The target was the flagellar protein FliL from Azospirillum sp. TSO22-1.

Target sequence: MYQRATQQKRIVTMMGARGNFAALPEMELNLGGARSMDLKVTLELKPRASAEVADRYSRRIIDRLYDDIRQHEPEELLGPGSASLVKRSVARAVRTETGQDMVKDVLIEKMLVK

Starting minibinder sequence: MSLKEIFKKMLRDAVAELRKKGLSNLRIVNEVYPGSQPIIYVLVQIAKKLGKKELADEIEKSMNEAMEEVSDEVRRSS

All structures and outcomes described here were predicted by a model, and none was measured in an experiment.

Making Y41F in the starting binder, the first template, left predicted binding about where it was. Tyr41, on the binder's second helix, lay against FliL's Leu78, Gly79 and Pro80, and phenylalanine did the same, so the hydroxyl appeared dispensable. The template kept its tyrosine.

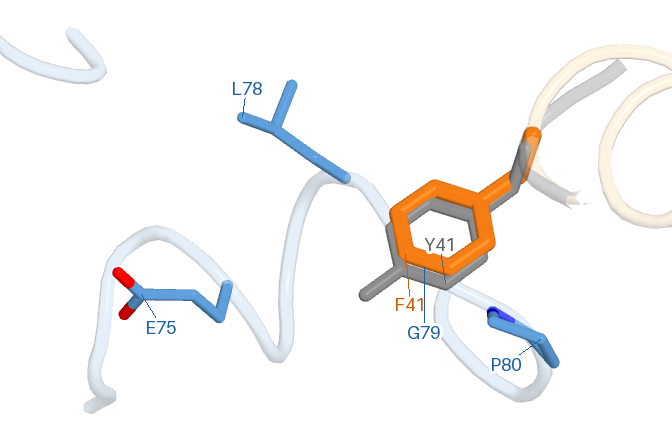
Y41F, with the old side chain in gray, the new one in orange, and FliL's Glu75, Leu78, Gly79 and Pro80 in blue. In every panel, a dashed line is a polar contact in that particular model; only those that persist from model to model count as bonds in the text.

N30Y seemed to leave predicted affinity far lower. Asn30, also on the binder's second helix, had hydrogen-bonded to the target's Lys87 and Ile108 backbone while resting against Leu107. The candidate could not be placed reliably, but a bulky ring would plausibly fit poorly so close to a target strand.

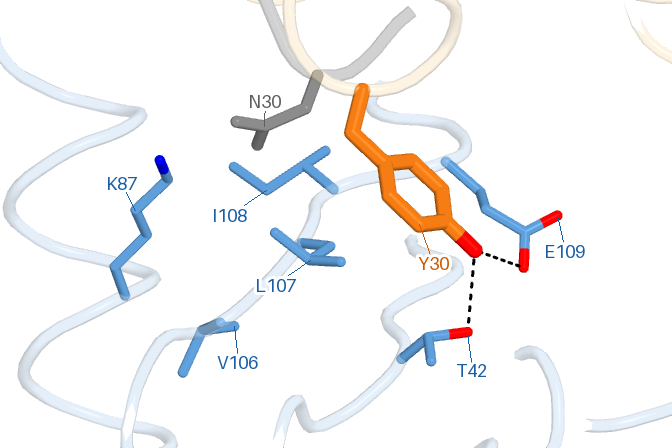
N30Y beside FliL's Lys87, Leu107, Ile108 and Glu109.

In the model, Q37V made the binder stickier toward FliL, and this candidate became the template. Gln37, on the second helix, had touched the target's Met111 and hydrogen-bonded to its backbone; valine instead met Pro80, a suitable partner for a small nonpolar group. Elsewhere, binder Tyr33 reached FliL's Leu112, binder Pro34 reached its Ile108, and binder Asn64 bonded to its Val113 backbone, while contacts with its Thr42 and Leu78 lapsed. The gain may therefore have reflected a wider settling of the interface.

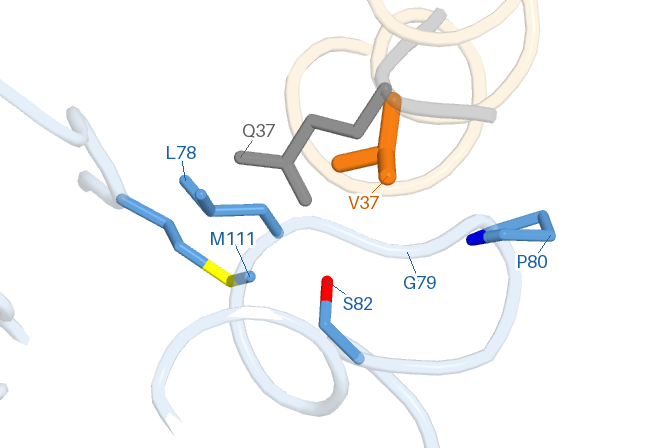
Q37V near FliL's Leu78, Pro80 and Met111.

The predicted effect of E60Y, on the third helix, was unfavorable. The binder's Glu60 had formed a salt bridge with the target's Arg35. Tyrosine exchanged that for contact with FliL's Leu78 and a hydrogen bond to its Val113 backbone, which binder Asn64 stopped bonding to. The new contacts apparently did not repay the losses.

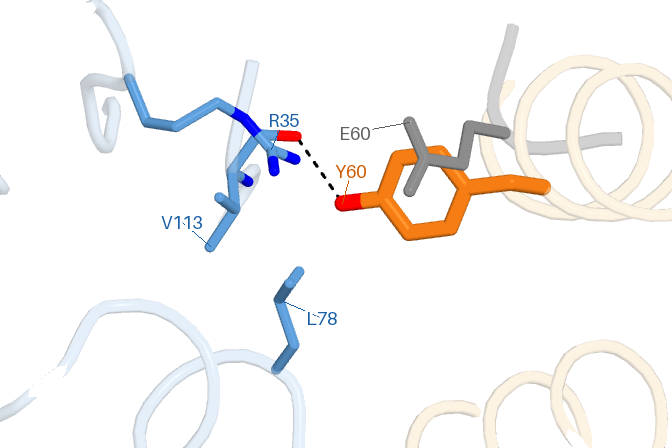
E60Y with FliL's Arg35, Leu78 and Val113.

When L26E was made in the template, predicted binding fell sharply. Leu26, early in the binder's second helix, had nestled against the target's Phe21, Leu107 and Glu109. No dependable bound arrangement emerged, though a carboxylate would probably be unwelcome between hydrophobic side chains and another acid.

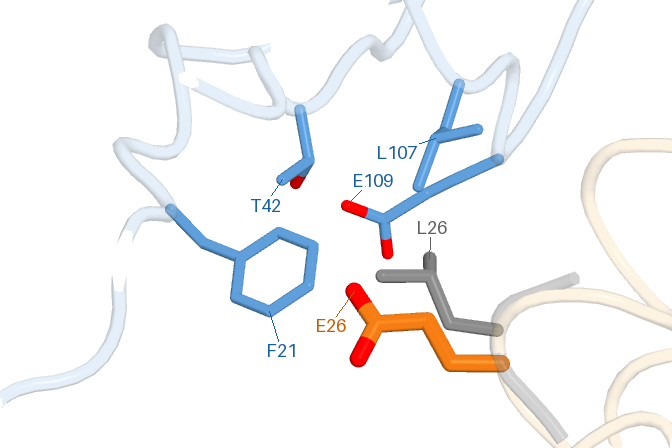
L26E, laid onto the template's pose, beside FliL's Phe21, Thr42, Leu107 and Glu109.

Y41R appeared to leave computed affinity much lower. The binder's ring had covered FliL's Gly79 and Pro80, whereas arginine lay against the target's Leu78 and brought a positive charge close to its Arg35. Both the lost loop contact and charge repulsion could have contributed.

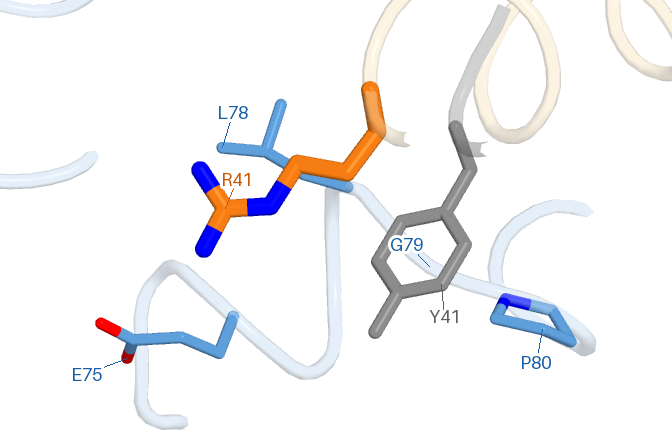
Y41R near FliL's Glu75, Leu78, Gly79 and Pro80.

As modelled, E68R made the binder far less sticky. Glu68, on its third helix, had paired with the target's Lys110 and leaned on Leu112. Arginine kept the Leu112 contact without the salt bridge, and binder Pro34 parted from FliL's Ile108. These changes alone did not clearly explain so large a drop.

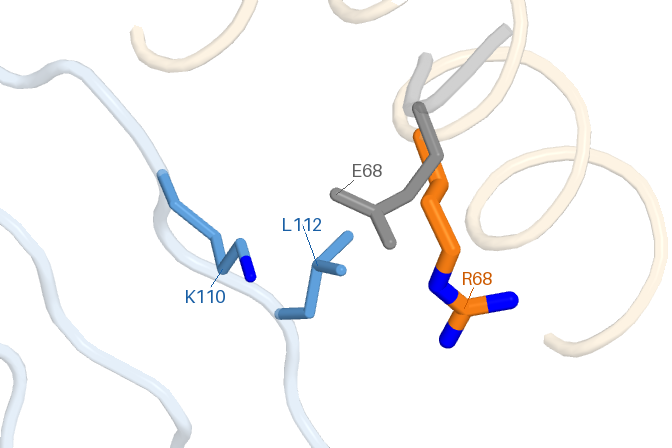
E68R beside FliL's Lys110 and Leu112.

For P38K, the predicted effect was roughly neutral, and the template was unchanged. Lysine touched the target's Pro80 just as the second-helix proline had, suggesting that this contact did not depend on a particular side chain.

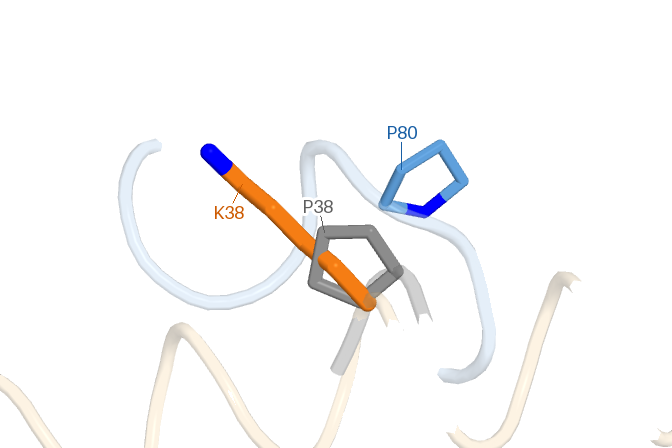
P38K next to FliL's Pro80.

With R27S in the binder, predicted binding dropped steeply. Arg27 had reached from the second helix to form a salt bridge with Glu44 on a target strand. The short, neutral serine found no lasting partner, so the missing charge pair was the likeliest cause.

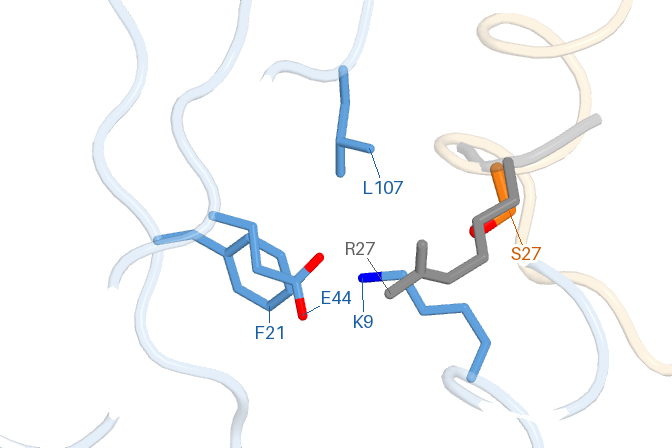
R27S with FliL's Lys9, Phe21, Glu44 and Leu107.

N64Y seemed to lower the modelled affinity. On the binder's third helix, Asn64 had touched FliL's Leu112 and hydrogen-bonded to its Val113 backbone. Tyrosine lay against both residues without that bond, and the main-chain hydrogen bond between binder Asn30 and target Ile108 also disappeared. Added bulk was apparently a poor substitute for polar contacts along the strand.

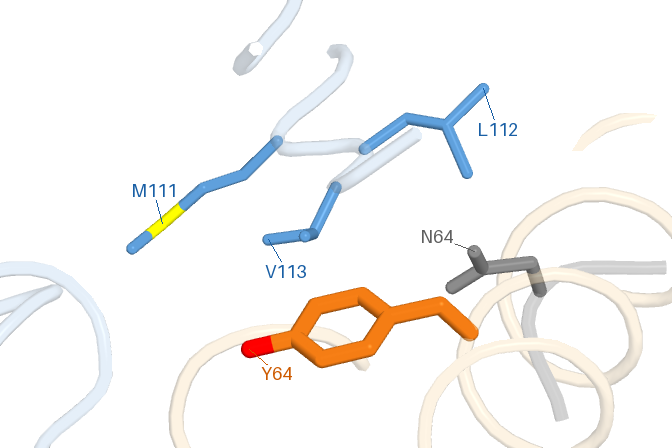
N64Y alongside FliL's Met111, Leu112 and Val113.

In the prediction, Y33L rendered the binder less sticky. Tyr33, on the second helix, had spread along the target strand from Ile108 through Leu112, while leucine only grazed Glu109. Binder Tyr41 also came away from FliL's Gly79 and Pro80. This stretch seemed to need the broad face of a ring.

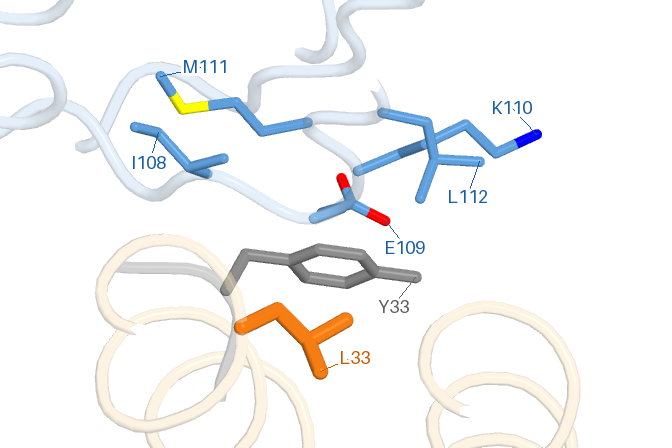
Y33L beside FliL's Ile108 through Leu112.

The computed effect of N30S was unfavorable. Serine still touched the target's Leu107 but lost the asparagine's hydrogen bonds to FliL's Lys87 and Ile108, including the one between main chains. It was presumably small enough to fit, yet too short to bridge those partners.

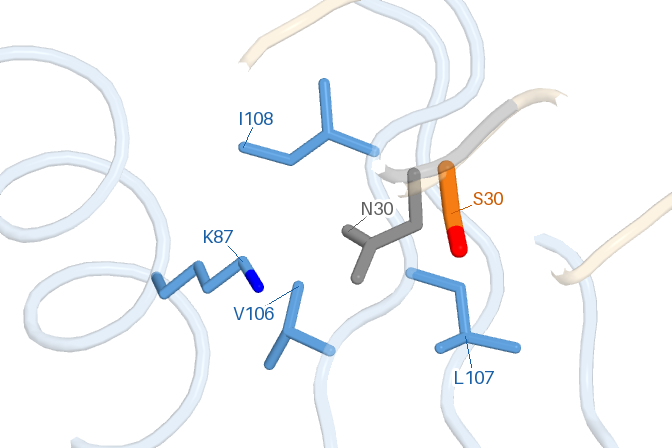
N30S near FliL's Lys87, Val106, Leu107 and Ile108.

Putting N30L into the template sent predicted binding far down, and the model gave no trustworthy placement. Leucine is close to asparagine in size but lacks its amide. Taken with tyrosine and serine, this suggested that the position needed both the reach and the hydrogen bonding of asparagine.

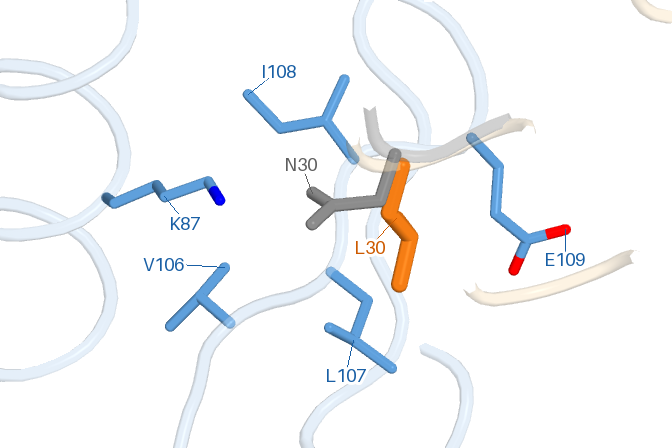
N30L, overlaid on the template's pose, with FliL's Lys87 and Val106 through Glu109.

Y41M appeared to leave expected affinity much lower. Methionine touched the target's Leu78 in place of Gly79 and Pro80, and binder Lys48 came close to the like charge of FliL's Arg35. As with arginine, a flexible chain seemed unable to stand in for the ring against that loop.

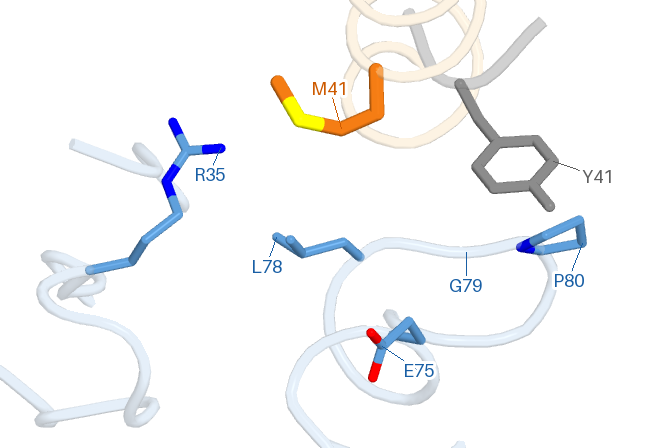
Y41M with FliL's Arg35, Leu78, Gly79 and Pro80.

In the model, P34E made the binder stickier, and this candidate, which also carried Q37V, became the template. Pro34, on the second helix, had touched the target's Ala83 and Ile108. Glutamate kept the Ala83 contact and formed a salt bridge with FliL's Lys87, although binder Pro38 lost touch with target Pro80. The new charge pair was a likely source of the gain, and removing a proline from within a helix may also have helped.

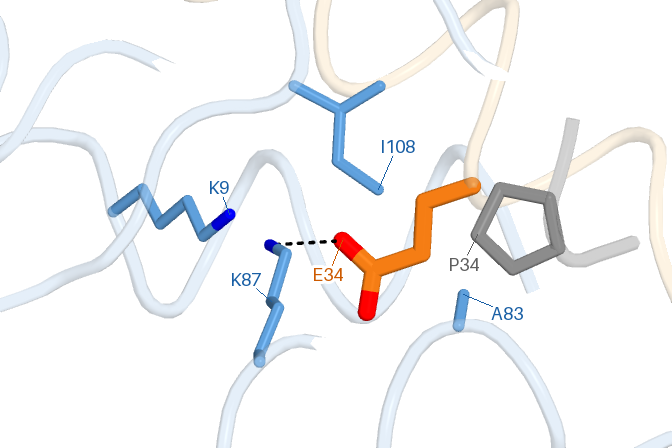
P34E near FliL's Lys9, Ala83, Lys87 and Ile108.

The predicted effect of S24T was about neutral, and it was not carried forward. Neither residue at this binder loop position held a stable contact with FliL. The salt bridge between binder Glu68 and target Lys110 disappeared at no evident cost.

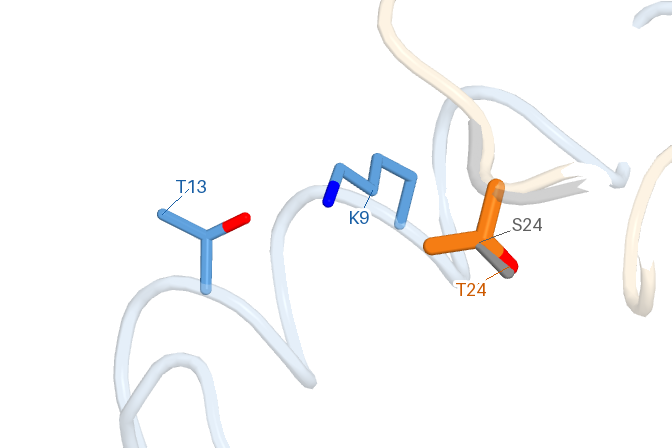
S24T with FliL's Lys9 and Thr13.

When N30L was made again, now in the template containing Glu34, predicted binding fell heavily. Once more the binder could not be positioned with any certainty. Its new link to the target's Lys87 apparently could not make up for the asparagine's hydrogen bonds.

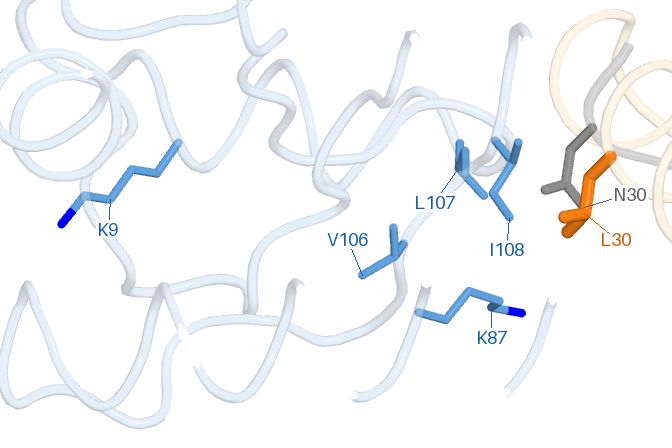
N30L beside FliL's Lys9, Lys87, Leu107 and Ile108.

E68K seemed to leave computed affinity where it was, so the template stayed. Lysine gave up the salt bridge to FliL's Lys110 and only brushed its Leu112. That bridge thus looked dispensable, and charge reversal alone could not explain the earlier arginine result, although the two replacements were made in different templates.

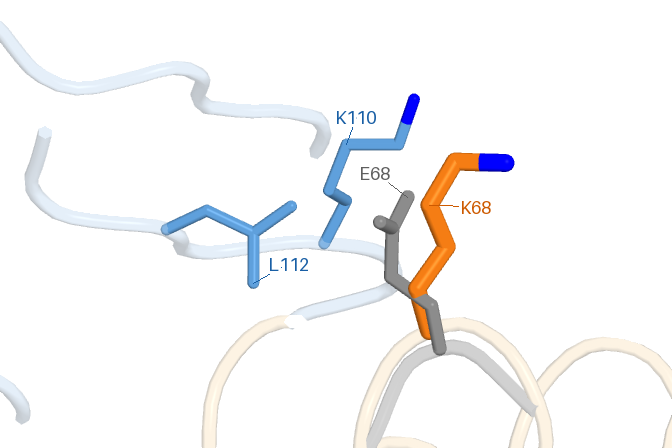
E68K next to FliL's Lys110 and Leu112.

As predicted by the model, Y41I made the binder far less sticky. Isoleucine touched the target's Leu78 and Gly79 but missed Pro80, and the binder shifted, taking its Val37 off Pro80 and its Glu34 off FliL's Ala83. Every nonaromatic replacement at position 41 had lost the Pro80 contact, which pointed to a preference for a flat ring against that proline.

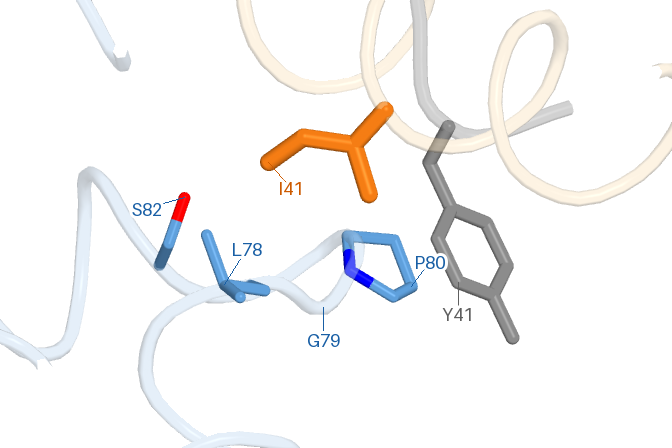
Y41I near FliL's Leu78, Gly79, Pro80 and Ser82.

The best design carried Q37V and P34E. It was predicted to bind far better than the starting binder, and its interface was modelled with confidence.

Final sequence: MSLKEIFKKMLRDAVAELRKKGLSNLRIVNEVYEGSVPIIYVLVQIAKKLGKKELADEIEKSMNEAMEEVSDEVRRSS

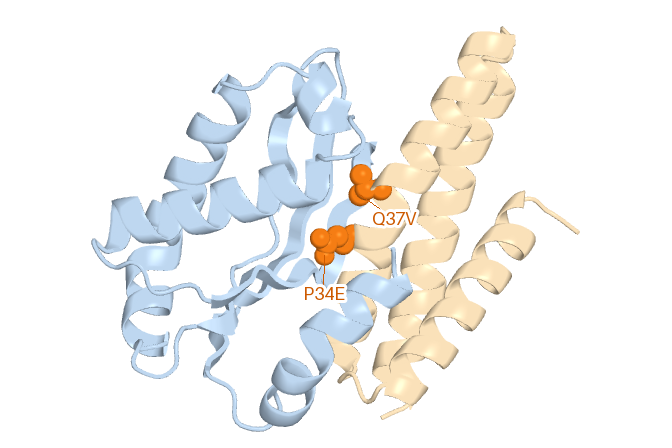
The whole final complex, with FliL in pale blue, the binder in pale orange, and the side chains changed by P34E and Q37V as orange spheres.

The predictions favored a binder whose second helix engaged both FliL's Leu107 to Leu112 strand and its Gly79 to Lys87 region. On the binder, that meant a hydrophobic Leu26 against the target's Phe21 and Leu107, a positive Arg27 for its Glu44, the amide of Asn30 for its Lys87 and Ile108 backbone, and a broad aromatic at 33 along the strand. Further along, they favored an acidic Glu34 facing FliL's Lys87, a small nonpolar Val37 on its Pro80, and tyrosine or phenylalanine at 41 over its Gly79 and Pro80. The binder's third helix did best with Glu60 opposite the target's Arg35 and Asn64 bonded to the target's Val113 backbone.

Binder positions 24 and 38 tolerated the replacements tried, and 68 accepted lysine in one template but not arginine in another. The predictions argued against an acid at 26, any of the tested substitutes for Asn30, nonaromatic residues at 33 or 41, and trading the polar contacts at 27, 60 or 64 for a short side chain or a bulky ring.